# A nanobody against a Brevibacterium DUF3024 domain-containing protein

Target, the DUF3024 domain-containing protein: MAIPERDIRRIEEWCLEHSPEELRQRTYVTCTVSRLLVTISLWNLCPGRSGEDHDWIEETFARLRYTASRGEWSIYRMNRNLRWRYYDLFMPSPDINAALRCIDRDETFAFWG

Starting nanobody, numbered sequentially along the chain: QVQLQESGGGLVQAGGSLRLSCAASERLDDLWKMGWFRQAPGREREFLAQIYWITGKLYYAESVKDRTTISRDNAKNTVYLEMNNLNADDTGIYFCAAKKLSTTRGSPGEPYWGQGTQVTVSS

A model of the two together, with the target as the first chain:
């Protein structure tokens, strides 16, 4: 069983919406799909010590899990020990938009940064 | 370290309005987002509003969205909260919060919090 193709397209669209052209040279968002998982990372341009003036820093802050047997999405957040923890303020849902809105609204400031 | 300073609290009449300010010690460009929370005595801290830098989007708690506005002034490194038609349930300590763009590889950081400003609504 696999992630619905429509949901993959929606996640990719959401990722682009969070990487506007005017900010892309400073920061952007990537979504990486692997089997039933989508891993979301925030990228920030920081001063570096290489031959270039800047280095990109990745912060992986959220993970969407598709449970194929139930047809539902759940959310995980990265804790300070770099371990994924179930985000229990989001009830698993077949609606990918509900999961993405939860990450957007971020009413607990658990995601992003 | 990001320092946040709230101001504009105090005593307000029921039916009135508040306008709170939160000055940040760093440029808003270096802060991923800022938001407002409040806490009444004996209750959990409650989300009110946030301004999201990456998309420019604003998010409001459903309970206050029709009478609340969050805005920013990048030149002053300041975010504002305006709330109209206040009632006794709006009494509490109002906190500004921010998240900063990471400059080093590591775990996600905790939000930065201001000290809070008291708002008291009299009947």
């Amino acid at each position: 069983m696999a992630i619905p193709e429509r949901d993959i397209r929606r996640i990719e669209e959401w990722c682009l919406e969070h990487s506007p052209e005017e900010l892309r040279q400073r920061t952007y968002v990537t979504c990486t799909v692997s089997r039933l998982l989508v891993t979301i990372s925030l990228w920030n341009l920081c001063p570096g010590r290489s031959g270039e003036d800047h280095d990109w820093i990745e912060e992986t802050f959220a993970r969407l899990r598709y449970t194929a047997s139930r047809g539902e999405w759940s959310i995980y957040r990265m804790n300070r020990n770099l371990r994924w923890r179930y985000y229990d303020l989001f009830m698993p849902s077949p609606d990918i938009n509900a999961a993405l809105r939860c990450i957007d609204r971020d009413e607990t400031f658990a995601f992003w940064g | 370290q990001v320092q946040l300073q709230e101001s504009g609290g105090g005593l307000v009449q029921a039916g009135g309005s508040l306008r709170l300010s939160c000055a940040a010690s760093e440029r808003l460009d270096d802060l991923w987002k800022m938001g407002w929370f409040r806490q009444a005595p004996g209750r959990e801290r409650e989300f009110l509003a946030q301004i999201y830098w990456i998309t420019g989007k604003l998010y409001y708690a459903e309970s206050v969205k029709d009478r609340t506005t969050i805005s920013r002034d990048n030149a002053k490194n300041t975010v504002y909260l305006e709330m109209n038609n206040l009632n006794a349930d709006d009494t509490g300590i109002y906190f500004c919060a921010a998240k900063k763009l990471s400059t080093t590889r590591g775990s996600p950081g905790e939000p930065y919090w201001g000290q809070g400003t008291q708002v008291t609504v009299s009947s």

All structures were computer models, and all binding outcomes were predicted from them, not measured.

## CDR1, CDR2 and CDR3 around target Trp112 and Met78

In comparison to the starting design, the first incumbent, the candidate carrying p.Trp32Phe showed essentially no change in predicted affinity. In CDR1, the smaller ring kept tryptophan's contacts with target Leu42 and Trp112 but gave up Thr27, which therefore seemed dispensable here. The edit was not kept.

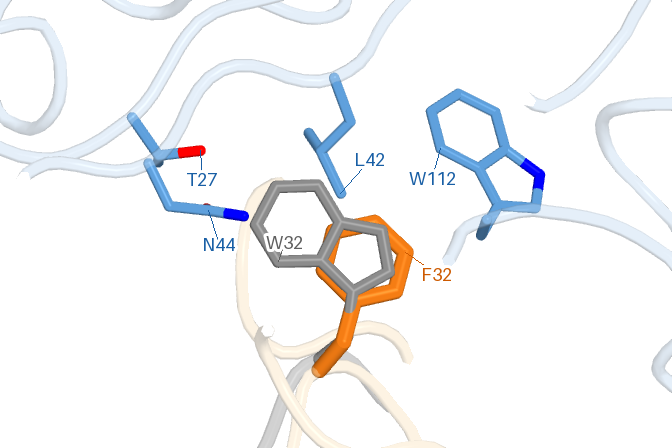
The p.Trp32Phe site, with the old side chain gray, the new one orange, and target Thr27, Leu42, Asn44 and Trp112 blue. These views use one predicted model apiece and draw its polar contacts as dashes; the text follows the consensus of the predictions, so the two can differ.

For the p.Pro108Val candidate, predicted binding persisted about unchanged. The CDR3 proline had rested on target Met78, and valine also reached Asn79 and Leu82. The wider contact brought no clear benefit, and the incumbent stayed.

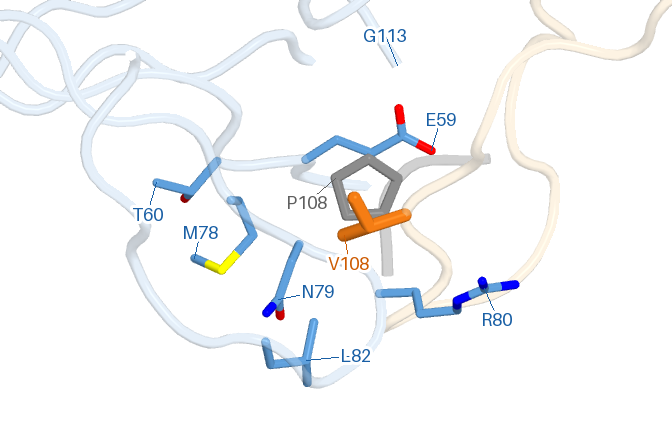
The p.Pro108Val site with target Met78, Asn79, Arg80 and Leu82.

Grafting p.Trp32Met, p.Gly35Val and p.Tyr59Arg onto the incumbent greatly loosened its predicted grip. No reliable complex emerged, so the new contacts were unknown. Valine in CDR1 may have crowded target Phe109, which glycine had only grazed, or arginine in CDR2 may have suited target Asp104 and Arg105 less well than tyrosine's ring. The edits were dropped.

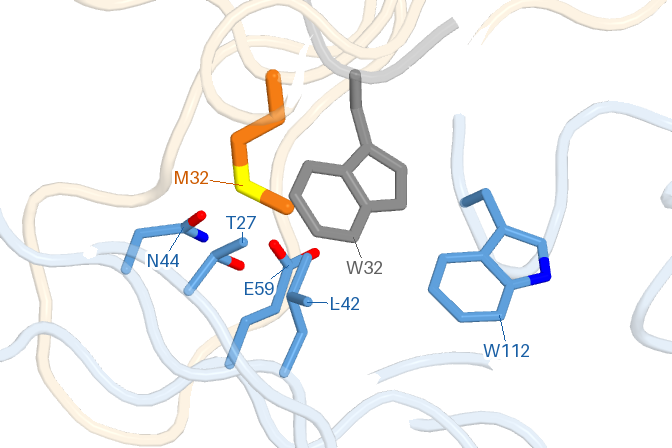
The p.Trp32Met site with target Thr27, Leu42 and Trp112.

Engineered into the incumbent together, p.Trp32Phe, p.Tyr52Arg and p.Pro108Val tightened predicted binding. In CDR2, Arg52 still lay against target Trp112 but traded tyrosine's hydrogen bond to it for a salt bridge to Asp104 and a hydrogen bond to that residue's backbone. Binder Phe32 and Val108 behaved as they had alone, and Ile54 gained contact with target Thr27. Arginine's pairing with the acid was a plausible cause, though that edit was never isolated. This candidate became the incumbent.

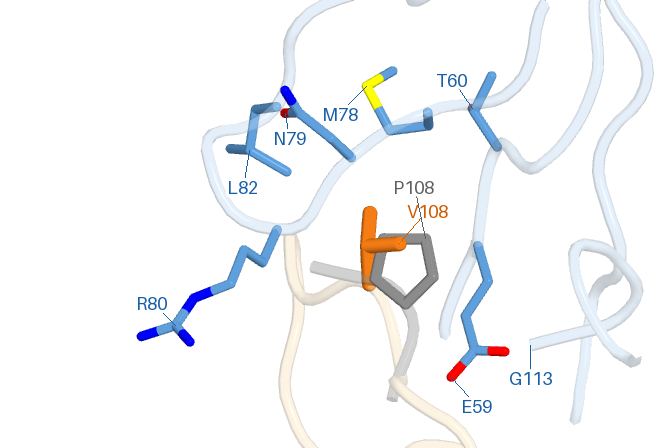
The p.Pro108Val site among target Glu59, Met78, Asn79 and Leu82.

## CDR3 along the target's strands, and CDR2 at Leu23

The candidate with p.Leu101Val, p.Thr103Glu, p.Thr104Pro and p.Arg105Met was predicted to associate less readily than the incumbent. The shorter Val101 kept target Asn44 but lost Leu42, Glu103 left target Cys46, and Pro104 found no lasting partner. Binder Arg105 had hydrogen-bonded to the backbone of target Trp56 and lain against Ile57, whereas methionine only brushed Arg49. CDR3 appeared to have lost its hold along these strands, and the edits were discarded.

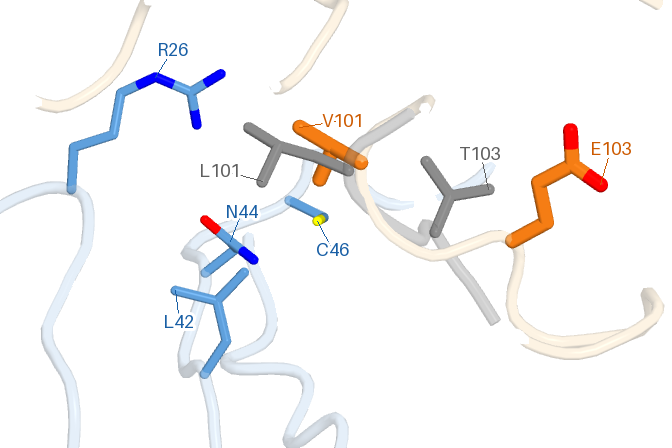
The p.Leu101Val and p.Thr103Glu sites with target Arg26, Leu42, Asn44 and Cys46.

With p.Ile54Leu, p.Ser107Thr and p.Gly109Asn, the modelled nanobody seemed to bind about as strongly as the incumbent. Leu54 in CDR2 added target Leu23 to the existing Thr27 contact, while CDR3 positions 107 and 109 remained at the fringe of the interface. The incumbent stood.

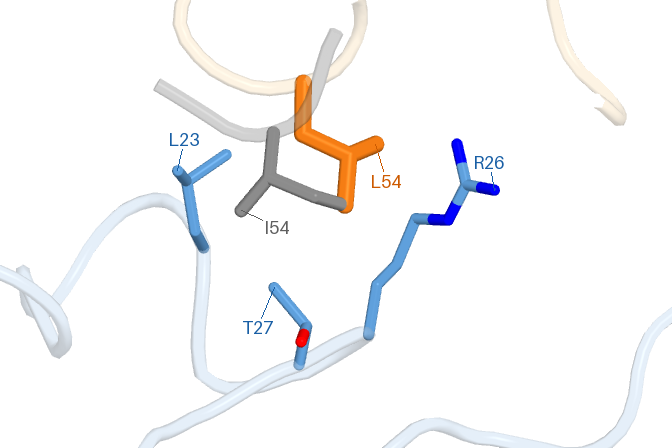
The p.Ile54Leu site with target Leu23, Arg26 and Thr27.

## The target loop from Asp106 to Gly113

Compared with the incumbent, the candidate carrying p.Lys99Gln showed a large loss of predicted affinity. In CDR3, Lys99 had hydrogen-bonded to the backbone of target Phe109, Phe111 and Gly113. Glutamine still touched Phe109 but kept only the bond to Phe111, and binder Val108 lost target Asn79. This lone edit, which was rejected, suggested that lysine's long reach and charged tip suited the clustered carbonyls at the target's chain end.

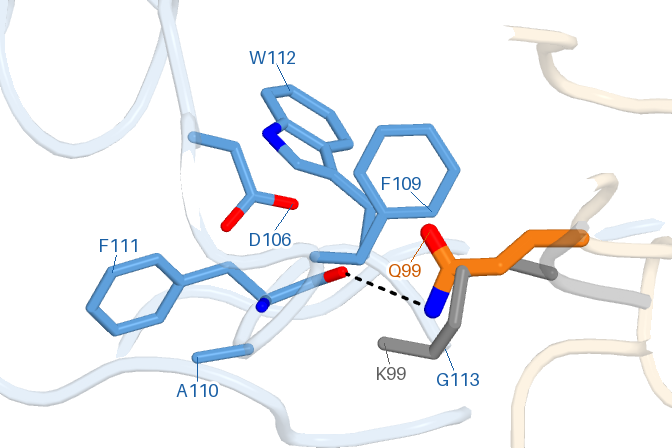
The p.Lys99Gln site with target Phe109, Phe111, Trp112 and Gly113.

For the candidate combining p.Phe32Tyr, p.Arg52Gly, p.Thr103Ile and p.Pro111Tyr, predicted binding deteriorated sharply. Its placement on the target was uncertain. Glycine removed the side chain that had engaged target Asp104 and Trp112, and tyrosine may have been too bulky where binder Pro111 had met target Phe109. No edit could be singled out, and none was kept.

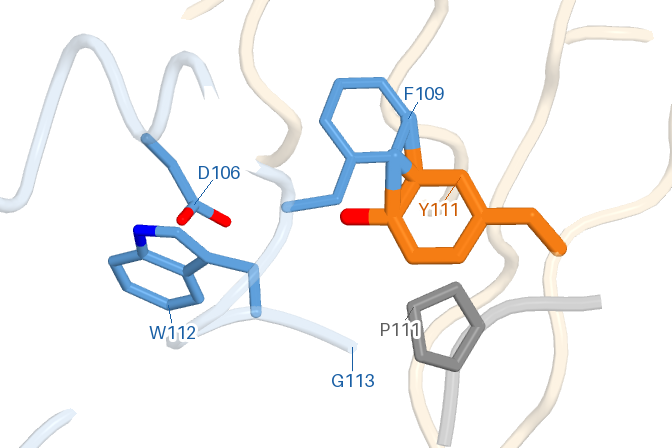
The p.Pro111Tyr site with target Asp106, Phe109, Trp112 and Gly113.

## Around target Arg26, Asn44 and Glu59

Grafting p.Asp30Asn onto the incumbent left its predicted grip about unchanged. Neither residue made a stable target contact from this CDR1 position, which probably explained why the charge mattered little. Asp30 stayed.

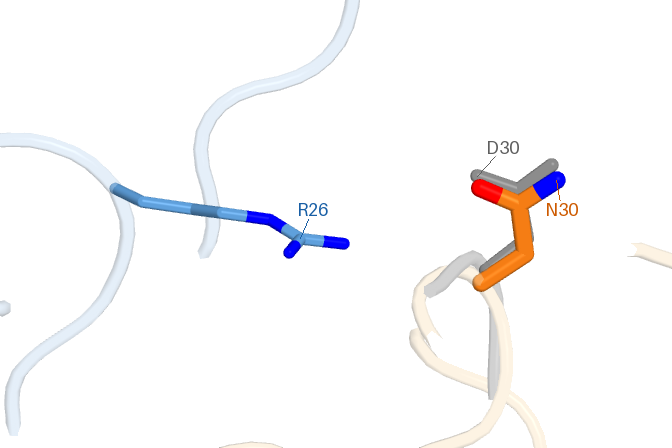
The p.Asp30Asn site with target Arg26.

Introduced together, p.Asp29Ser, p.Trp53Ile, p.Ile54Leu and p.Ser107Val tightened predicted binding. In CDR1, the Ser29 backbone hydrogen-bonded to target Arg26, which aspartate had only skimmed in the incumbent. Ile53 lost tryptophan's faint contact with that arginine, Leu54 shifted from target Thr27 to Leu23, and Val107 stayed marginal. Binder Ser102 and Gly109 gained backbone hydrogen bonds to target Asn44 and Gly113, respectively, while binder Arg52 lost its salt bridge. The gain may thus have come from better seating of the loops. This candidate became the incumbent.

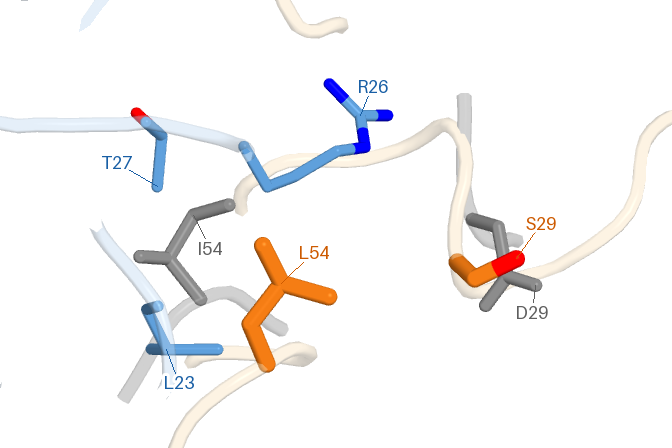
The p.Ile54Leu and p.Asp29Ser sites with target Leu23, Arg26 and Thr27.

The candidate with p.Ser29Asn, p.Gly35Phe, p.Tyr59Gln and p.Val107Leu was predicted to associate far less readily than the incumbent. It gave no trustworthy binding geometry and was dropped. As before, enlarging binder Gly35 beside target Phe109 coincided with taking the Tyr59 ring off target Asp104 and Arg105, so crowding and lost packing could not be told apart.

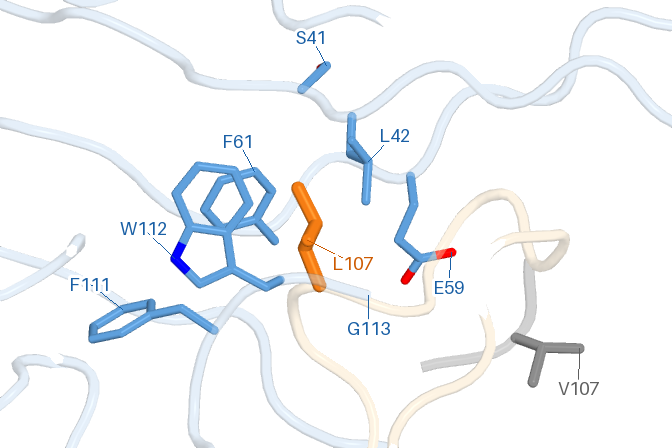
The p.Val107Leu site, laid onto the earlier design's pose, with target Leu42, Glu59, Phe61 and Trp112.

The p.Ser102Pro candidate seemed, by prediction, to bind more strongly than the incumbent. Proline preserved serine's backbone hydrogen bond to target Asn44 and its contact with Glu59, and added packing against Leu42 and Asn44. Its ring probably filled space over the strands and may have stiffened CDR3. Although binder Gly109 lost its bond to target Gly113, the edit was carried forward.

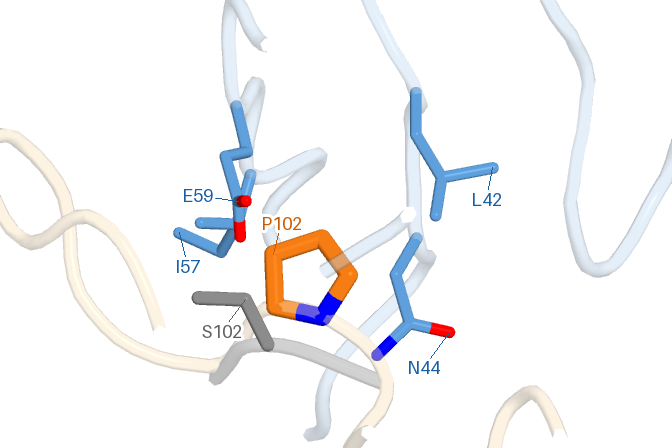
The p.Ser102Pro site with target Leu42, Asn44, Ile57 and Glu59.

## The target helix at Asp104 and Arg105

Relative to the incumbent, the candidate carrying p.Met34Tyr, p.Gln50Trp, p.Thr103Ile and p.Arg105Phe showed a large loss of computed affinity. Tyr34 in CDR1 and Trp50 in CDR2 reproduced their predecessors' contacts. In CDR3, however, Ile103 lost target Cys46, and Phe105 lost target Trp56 and Ile57. Binder Phe32 also left target Leu42 and Trp112, and Arg52 lost its bond to the target Asp104 backbone. New contacts, including a salt bridge from binder Lys57 to that aspartate, apparently did not compensate. The edits were rejected.

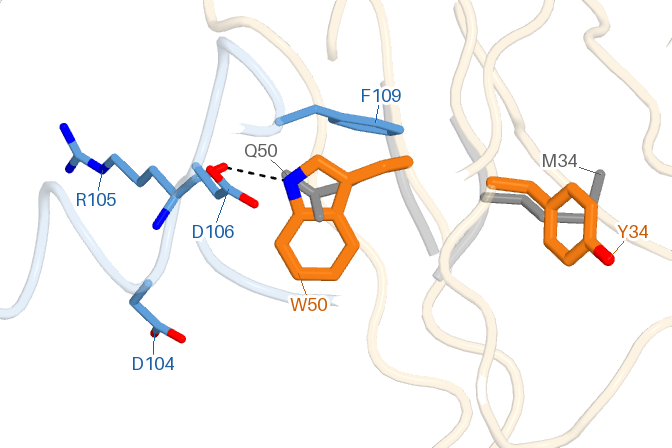
The p.Gln50Trp and p.Met34Tyr sites with target Asp104, Arg105, Asp106 and Phe109.

For the candidate with p.Asp30Thr, p.Arg52Tyr and p.Thr103Tyr, predicted binding deteriorated. Tyr52 kept arginine's contacts and added a hydrogen bond to target Trp112, so its contacts did not explain the decline. Thr30 lost a faint touch on target Arg26, Tyr103 only grazed target Cys46 and Ile57, and Leu54 moved from target Leu23 to Thr27. Losing threonine's fit against Cys46 was one possible cause. The incumbent remained.

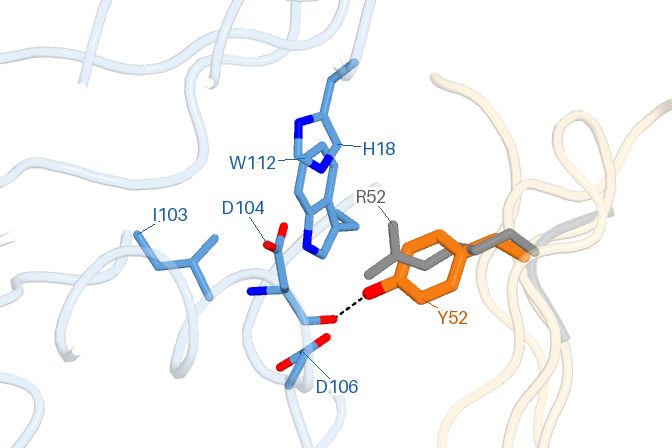
The p.Arg52Tyr site with target His18, Ile103, Asp104 and Trp112.

## CDR3 over target Leu42 and Asn44

Grafting p.Leu101Val, p.Val107Ala and p.Pro111Val onto the incumbent greatly loosened its modelled grip. The edited positions kept their target partners, but binder Lys99 lost packing against target Trp112 and Gly113, and Pro102 lost target Leu42. The replaced residues may have supported the shape of CDR3, and they were retained.

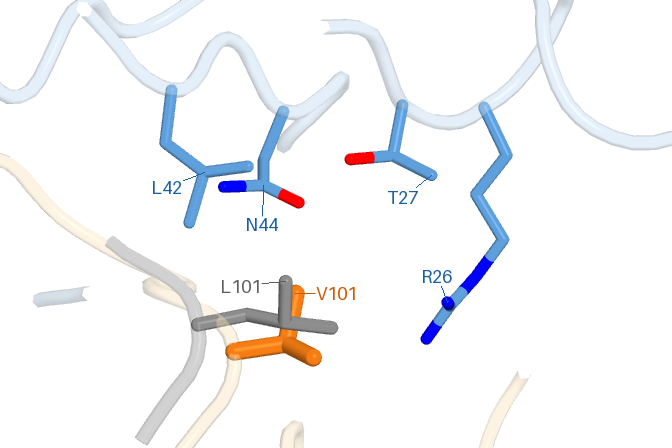
The p.Leu101Val site with target Arg26, Thr27, Leu42 and Asn44.

Engineered into the incumbent, p.Leu54Ile, p.Leu101Phe and p.Thr104Ser roughly preserved predicted binding. Ile54 touched target Arg26 as well as Leu23, Phe101 reached target Arg26 and Thr27 as well as Asn44, and Ser104 stayed peripheral. Binder Lys99 gained a hydrogen bond to the backbone of target Trp112. Extra contacts again brought no clear gain, and the edits were not adopted.

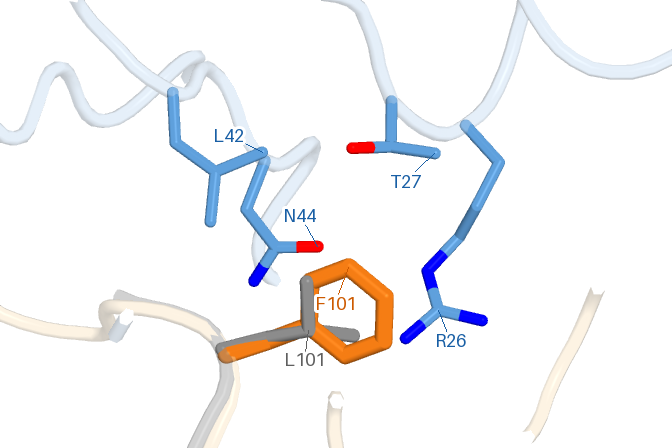
The p.Leu101Phe site with target Arg26, Thr27, Leu42 and Asn44.

## CDR1 and CDR3 at the target's C-terminal loop

With p.Asp30Glu, p.Phe32Met and p.Lys99Thr, the modelled nanobody seemed to bind far less strongly than the incumbent. Glu30 had no steady partner, and Met32 kept target Leu42 and Trp112. Thr99 touched only target Gly113 and made none of lysine's hydrogen bonds, although binder Lys33 picked up one to the target Phe111 backbone. Given the glutamine result, losing Lys99 was the likeliest cause. The edits were dropped.

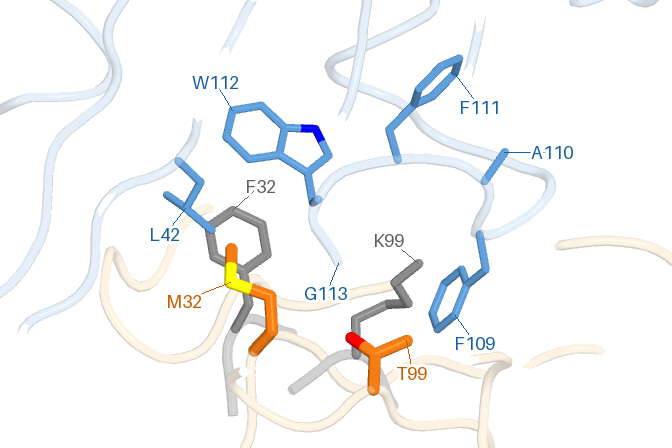
The p.Lys99Thr and p.Phe32Met sites with target Leu42, Phe109, Phe111, Trp112 and Gly113.

The candidate with p.Lys33Phe, p.Tyr59Asp, p.Lys99Met and p.Gly109Trp was predicted to associate far less readily than the incumbent. It could not be placed reliably and was discarded. Phenylalanine could not replace the salt bridge from binder Lys33 to target Asp106, nor methionine the hydrogen bonds of binder Lys99. Asp59 may also have repelled target Asp104, and Trp109 may have crowded target Glu59 and Gly113.

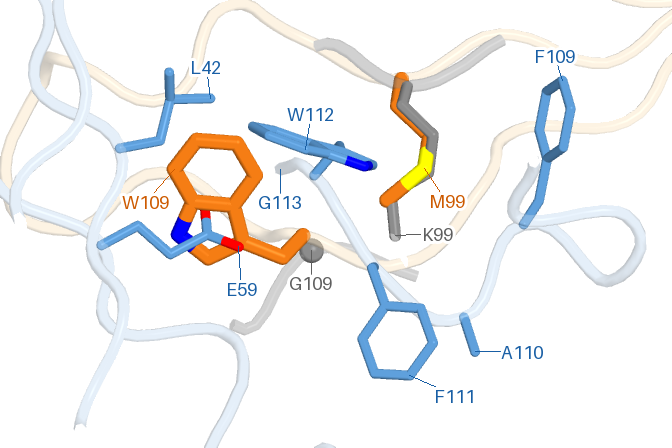
The p.Lys99Met and p.Gly109Trp sites, laid onto the earlier design's pose, with target Glu59, Phe109, Phe111 and Gly113.

## The whole interface

The best design carried p.Asp29Ser, p.Trp32Phe, p.Tyr52Arg, p.Trp53Ile, p.Ile54Leu, p.Ser102Pro, p.Ser107Val and p.Pro108Val. It was predicted to bind far better than the start, with a confidently modelled interface.

Its sequence: QVQLQESGGGLVQAGGSLRLSCAASERLSDLFKMGWFRQAPGREREFLAQIRILTGKLYYAESVKDRTTISRDNAKNTVYLEMNNLNADDTGIYFCAAKKLPTTRGVVGEPYWGQGTQVTVSS

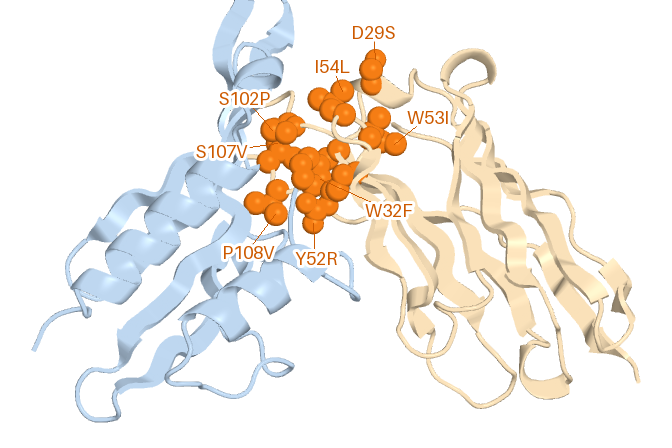
The whole final complex, with the target pale blue, the binder pale orange, and side chains that differ from the start as orange spheres.

The predictions favored a binder that held the target's C-terminal loop with positive charges and close packing. The clearest need was lysine at binder position 99, bonding to that loop's backbone. Binder Lys33 paired with target Asp106, and binder Phe37, Gln50, Ala97 and Pro111 surrounded target Phe109, though none of these was tested alone. Phenylalanine or tryptophan at binder position 32 covered target Leu42 and Trp112. Binder Arg52 and Tyr59 engaged the helix at target Asp104, where a salt bridge appeared optional.

Along the target's strands, the predictions favored proline at binder position 102, the only edit to help on its own. Less directly, they supported leucine or phenylalanine at 101, threonine at 103 against target Cys46, and arginine at 105 reaching the target Trp56 backbone. Near target Leu23, either leucine or isoleucine served at binder position 54.

The predictions disfavored replacing binder Lys99, along with combinations that enlarged Gly35 while removing Tyr59, shortened Leu101, or replaced Thr103, Arg105 or Pro111. Overall, they appeared to favor preserved bonds to the target's backbone and a well-seated CDR3 over simply touching more of the target.